Designing a minibinder against SH3 domain-binding glutamic acid-rich-like protein

A helical surface that mixes hydrophobic side chains with acidic and basic ones poses a chemical problem: a binder must cover the greasy patches while accommodating the charges between them. Here that surface belongs to the SH3 domain-binding glutamic acid-rich-like protein from Sedentaria, and the binder is a 73-residue minibinder with a leading loop and two helices.

Target sequence: MVIKVYVSLVSGNVLMKVKQEHIRRILDVKKIPYEEIDLASPMCKEEKKFMQEKLKMAEEDLPALPPQIFKDKEHRGDYDGFFHALEAEELYSYLDIDVPKHEVEYIRKLESHRA

Starting binder: GNLSKFLSEEELEYAFEEIEGEREFAEKLREYLKEAIKRGNDEEIKELYDFMRKVRRTLQKAIAKIKKAVANQ

Computed backbone of the complex, before any changes:
């Protein structure tokens, strides 16, 4: 599993909840494999420690809030970065993964017909 | 350009799944917004409304991909 999405499933914050759900739906629809790590789960202490250490190193001044996206052990960003990449058609680069075959063919066909 | 050769069934299915996924999510957001209105939480209402606009844009982009695929050159 290459992509990990750190979430909080028991949050009372509705905006955090919808951001987490939107990431999940987009990844599912695009067939991007990922693992969802619930920071509110007592079974995830090691993953919580890892995320806190990585985010402290990058942004000690601000608390990092779920959702947070990693590829392997590298932080890719939060929901705002994810959405910006999605809107800019740069999601695969943002996640640092290869473009799925069906997306490459579709894009190539569109470029050849619009030129 | 024959249109049936432009997109395979697999490519069309994926495009369709993108549209359905965003539509389903937009419907869920409407339910969250209705609940926020019932609670009178103005901050939630504003944030959810702004979020719905983001989702509407992604849905429109997914639909535009299909329209481009159907339009001949």
């Amino acid at each position: 599993m290459v992509i990990k999405v750190y979430v909080s499933l028991v949050s009372g914050n509705v905006l955090m909840k919808v951001k987490q759900e939107h990431i999940r739906r987009i990844l599912d629809v695009k067939k991007i494999p990922y693992e969802e790590i619930d920071l509110a789960s007592p079974m995830c202490k090691e993953e919580k420690k890892f995320m806190q250490e990585k985010l402290k190193m990058a942004e000690e001044d601000l608390p990092a809030l779920p959702p947070q996206i990693f590829k392997d052990k590298e932080h890719r960003g939060d929901y705002d970065g994810f959405f910006h990449a999605l809107e800019a058609e740069e999601l695969y680069s943002y996640l640092d993964i290869d473009v799925p075959k069906h997306e490459v063919e579709y894009i190539r066909k569109l470029e050849s017909h619009r030129a | 350009g024959n249109l049936s050769k432009f997109l395979s069934e697999e490519e069309l299915e994926y495009a369709f799944e993108e549209i359905e996924g965003e539509r389903e999510f937009a419907e869920k957001l409407r339910e969250y917004l209705k609940e926020a209105i019932k609670r009178g939480n103005d901050e939630e209402i504003k944030e959810l409304y702004d979020f719905m606009r983001k989702v509407r844009r992604t849905l429109q982009k997914a639909i535009a991909k299909i329209k481009k695929a159907v339009a001949n050159q």

All structures and changes in binding described here are computed, and none has been checked by measurement. Each candidate adds mutations to the working design, the best binder so far.

1. Problem: Is E11D/T58S predicted to weaken or strengthen binding to the target? Solution: Strengthen. On binder helix 1, the shorter D11 keeps the salt bridge to target K109 and shifts its packing from that lysine to target Y106. On helix 2, T58 lay against target F83, whereas S58 touches and hydrogen-bonds to target E87. Either mutation could be responsible, and both enter the working design.

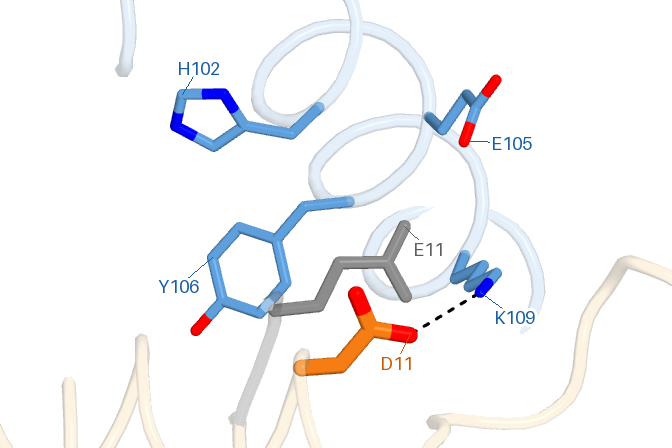
E11D beside target H102, E105, Y106 and K109, with the old side chain gray, the new one orange and target residues blue. Here and below, any dashes link polar atoms that lie close in one sampled model; the description keeps to bonds found in a majority of the models.

2. Problem: Is the L7F variant modelled as a stronger or weaker binder than the working design? Solution: Weaker. In the binder's loop, L7 nestles against target Y106, K109 and L110. Phenylalanine loses Y106, and the backbone hydrogen bond from binder K5 to target H113 disappears. A flat, rigid ring may fit this patch less well than a branched aliphatic chain. L7 stays.

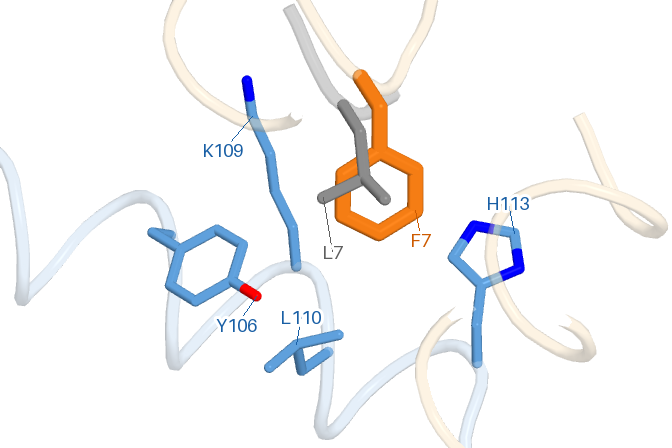
L7F with target Y106, K109, L110 and H113.

3. Problem: Is E44Q harmful or helpful to predicted binding? Solution: Harmful, apparently. Both side chains on helix 2 touch target V14, so the local contact does not explain the cost of removing the charge. Farther away, hydrogen bonds from binder Y14 to target K30 and from binder K68 to the target's R114 backbone vanish, although binder E17 gains a salt bridge to target K31. E44 is retained.

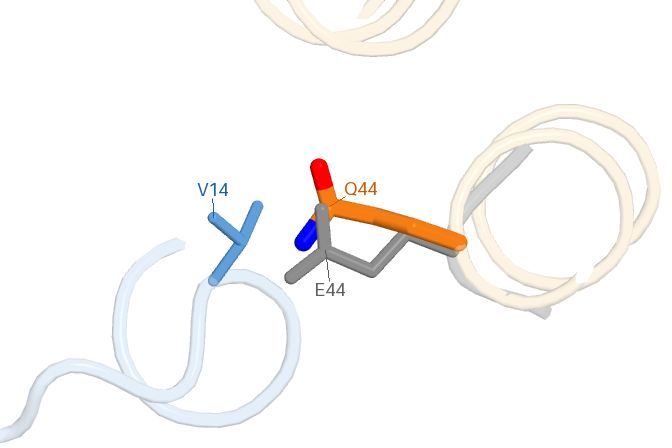
E44Q beside target V14.

4. Problem: How would A62Y change the binder's engagement with the target? Solution: It is predicted to strengthen engagement. A62, on helix 2, has no lasting contact with the target, while tyrosine reaches target Y106 and both packs against it and hydrogen-bonds to it. A large ring tipped with a hydroxyl plausibly bridges a gap that alanine leaves open. Y62 joins the working design.

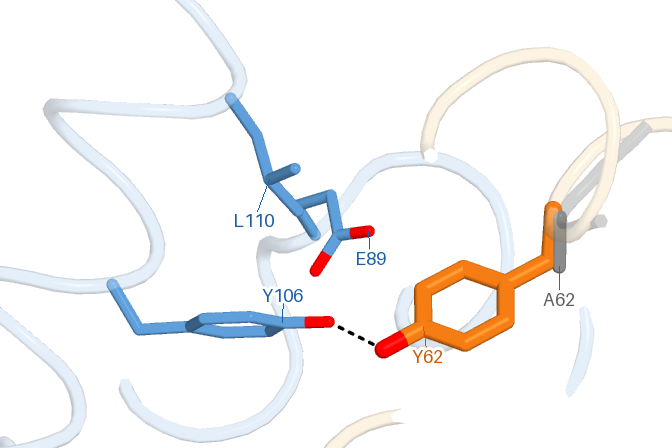
A62Y with target E89, Y106 and L110.

5. Problem: What happens to binding in the L7H/V55T variant? Solution: It is predicted to fall sharply. H7 gives up leucine's contacts with target Y106, K109 and L110, and binder S4, K5 and F6 lose their backbone hydrogen bonds to the target. On helix 2, V55 grazed target H22, while T55 rests on target F83. A polar ring at position 7 may loosen the whole loop, though V55T could share the blame. Neither is kept.

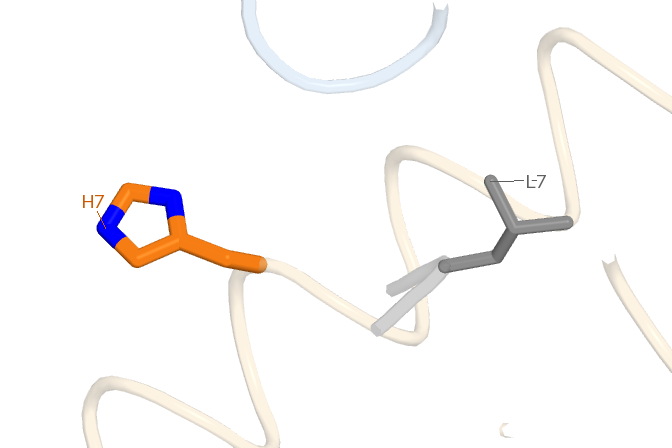
L7H, with the old binder laid onto the new pose and no target residue close enough to draw.

6. Problem: Where does the K68R variant land relative to the working design? Solution: On par in predicted binding. Late in helix 2, lysine and arginine both lean on target H113. Exchanging one long, positive side chain for another seems to offer nothing new, and K68 remains.

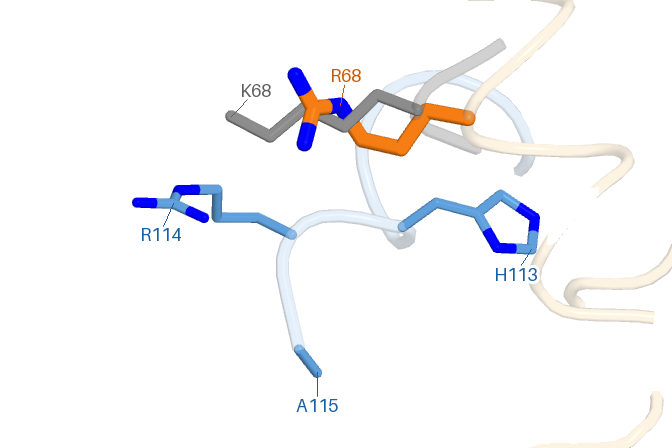
K68R with target H113, R114 and A115.

7. Problem: Does L7V weaken or strengthen computed binding? Solution: It weakens it. Valine only brushes target H113, abandoning leucine's place against target Y106, K109 and L110, and binder S4 loses its backbone hydrogen bond to target R108. Valine is hydrophobic but probably too short. Together with the phenylalanine and histidine variants, this suggests that the patch selects for reach and shape as well as greasiness. L7 is retained.

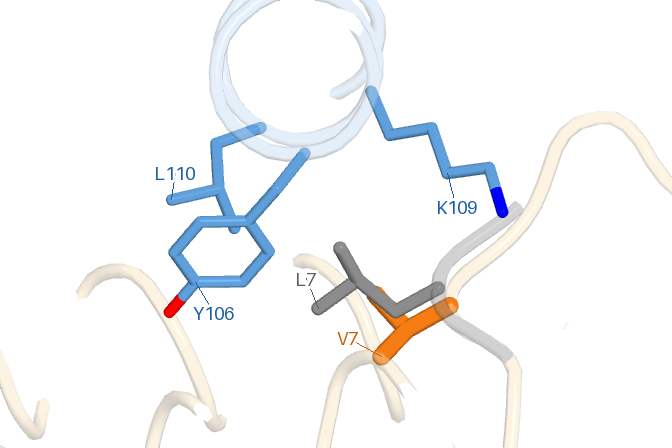
L7V with target Y106, K109 and L110.

8. Problem: Is the E18K variant expected to be a stronger or weaker binder than the working design? Solution: Neither, about level with it. On helix 1, E18 forms a salt bridge with target K30 but sits near the like charge of target E103. Lysine pairs with target E89 but now faces the positive K30. Among such mixed charges, attraction seems to come with repulsion for either sign. E18 stays.

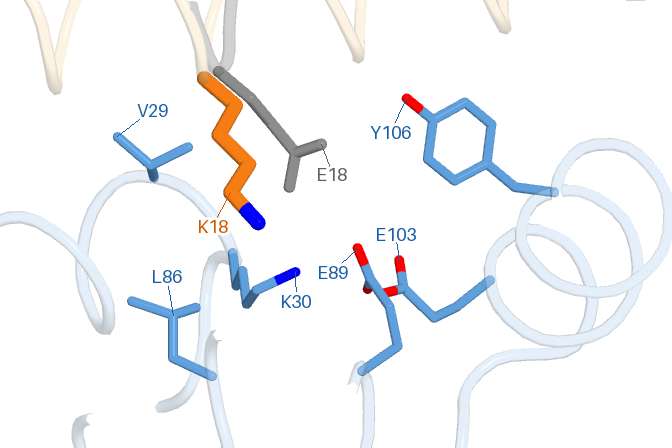
E18K among target V29, K30, L86, E89, E103 and Y106.

9. Problem: Is K5R harmful or helpful to modelled binding? Solution: Neither, apparently. This loop residue hydrogen-bonds to target H113 through its backbone, which arginine can do just as lysine does. The working design keeps K5.

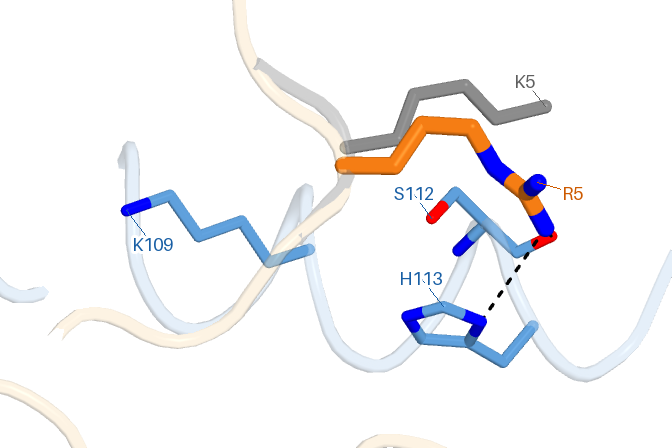
K5R with target K109, S112 and H113.

10. Problem: How would G21S alter engagement with the target? Solution: The computed engagement grows stronger. On helix 1, glycine's backbone hydrogen bond to target R25 gives way to serine's packing against target V29. Binder E18 also settles onto that valine and binder Y14 onto target H102, while binder Y32 loses a hydrogen bond to target E21. Serine may help by filling a small space and by making the helix less flexible. S21 is carried forward.

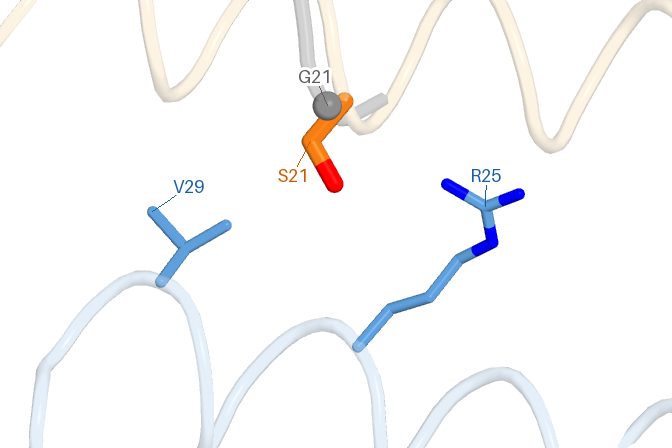
G21S beside target R25 and V29.

11. Problem: What happens to predicted binding in the K54E variant? Solution: It likely stays put. K54, on helix 2, lies against target F83. Glutamate loses that contact and comes near the like charge of target E87. Both changes look unfavorable, so the contacts do not readily explain the even result. K54 remains.

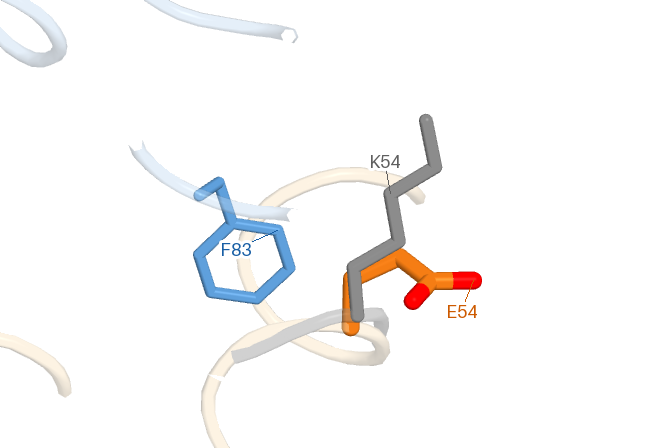
K54E beside target F83.

12. Problem: Where does K68R land now that the working design contains S21? Solution: On par again, by prediction. In this setting K68 hydrogen-bonds to the backbone of target R114, whereas arginine merely skims target H113. That bond, near the ends of both chains, apparently contributes little. The mutation is set aside.

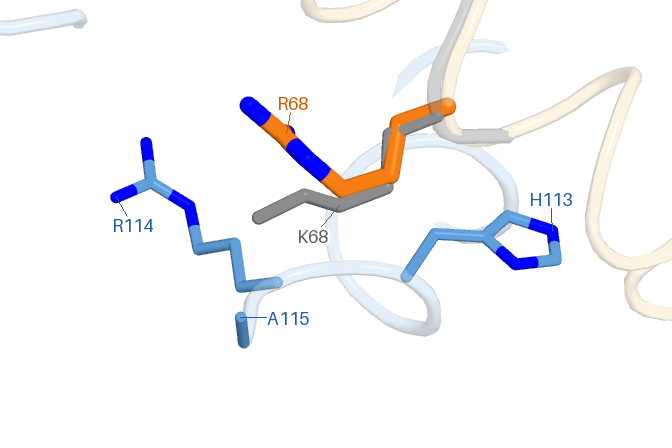
K68R near target H113, R114 and A115.

13. Problem: Is E17M/S21G expected to weaken or strengthen binding? Solution: Weaken. On helix 1, E17 grazed target K31, and methionine finds no stable partner. Returning to G21 exchanges the packing on target V29 for a faint touch of target R25. Since candidate 10 isolates serine's advantage over glycine, the reversal probably contributes, while methionine's own effect is unknown. E17 and S21 stay.

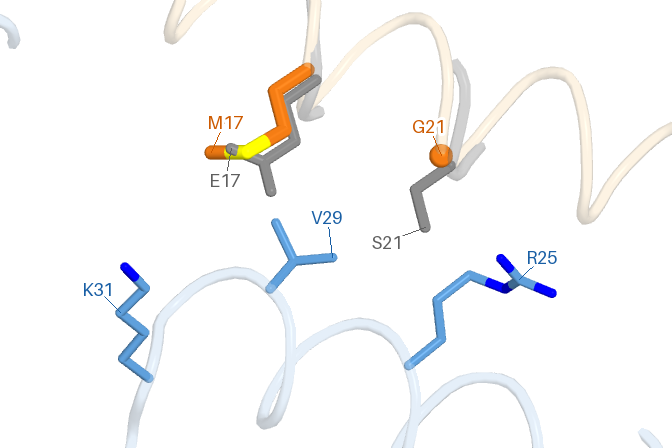
E17M/S21G with target R25, V29 and K31.

14. Problem: Is the K5L variant a stronger or weaker binder than the working design? Solution: Neither, with predicted binding about the same. Leucine preserves both the packing on target S112 and the backbone hydrogen bond to target H113. With arginine also tolerated, the main chain seems to matter more here than side-chain charge. K5 is kept.

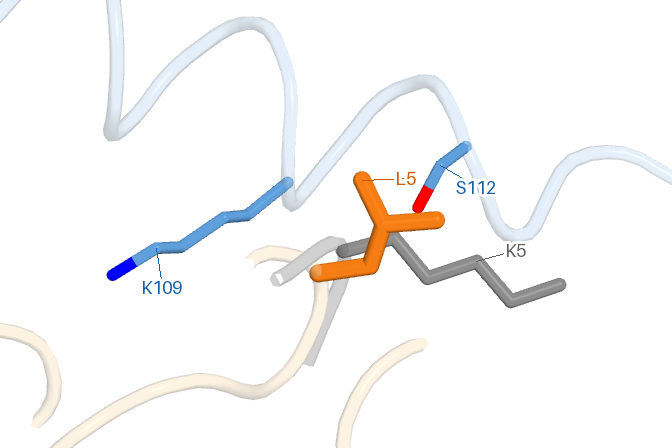
K5L beside target K109 and S112.

15. Problem: Is A15L/I66W harmful or helpful to computed binding? Solution: Harmful, apparently. On helix 1, A15 fits against target Y106, which the larger leucine hardly contacts. On helix 2, I66 rests on target L110, but tryptophan makes no consistent contact. Binder K5 and F6 also lose their backbone hydrogen bonds to the target. Added bulk may push this region apart, though the two effects cannot be separated. Both mutations are dropped.

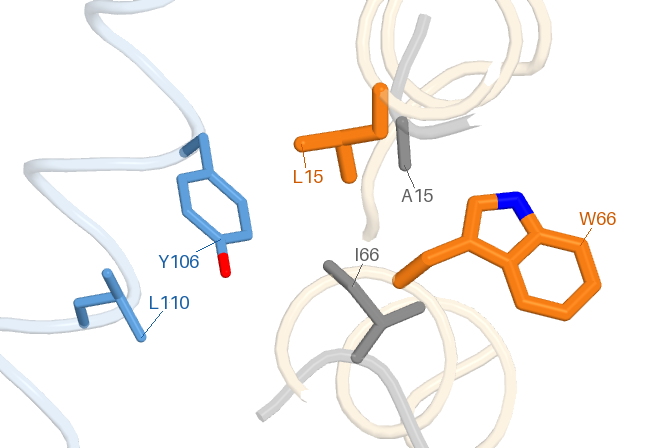
A15L/I66W with target Y106 and L110.

16. Problem: How would N72H change the binder's engagement with the target? Solution: It leaves modelled engagement essentially unchanged. At the tip of helix 2, asparagine and histidine both sit against target H113, and the ring brings no new partner. N72 stays.

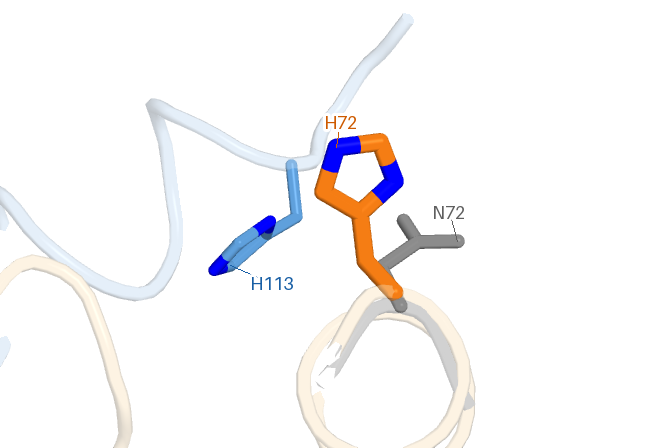
N72H beside target H113.

The best design overall is candidate 10, which carries E11D/G21S/T58S/A62Y. It is predicted to bind far better than the starting binder, and its interface is modelled with confidence.

Final binder: GNLSKFLSEEDLEYAFEEIESEREFAEKLREYLKEAIKRGNDEEIKELYDFMRKVRRSLQKYIAKIKKAVANQ

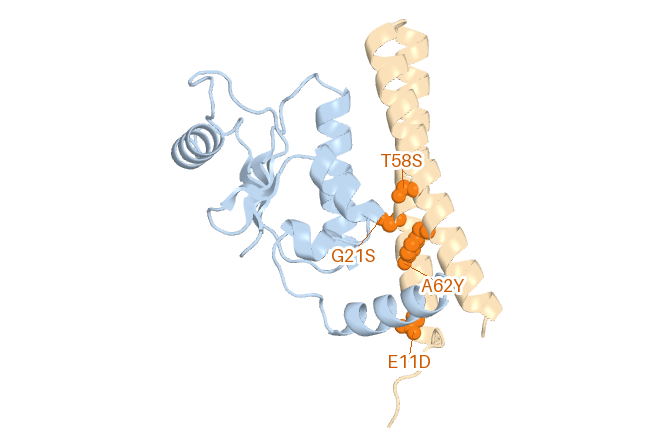
The whole final complex, with the target pale blue, the binder pale orange and the side chains that differ from the start as orange spheres.

The predictions favor a binder that fits closely around target Y106, K109 and L110. That means leucine at binder position 7, apparently steadying the loop's backbone hydrogen bonds, and tyrosine at 62 to reach target Y106. Serine is preferred to glycine at binder position 21, opposite target V29. Binder D11 and S58 are favored as a pair, and glutamate is preferred to glutamine at 44 for unclear reasons.

The modelled interface also rests on binder F25, L29, Y32, L48 and F51, whose aromatic and aliphatic side chains cover target V14, L15 and V18, with salt bridges from binder E24, K28 and K65 to target R25, E21 and E89, respectively. No candidate varies these positions, so their importance is inferred from contacts alone.

The predictions argue against phenylalanine or valine at binder position 7, against L7H/V55T most of all, and against enlarging positions 15 and 66 together. The substitutions tried at 5, 18, 54, 68 and 72, including charge reversals, make little predicted difference.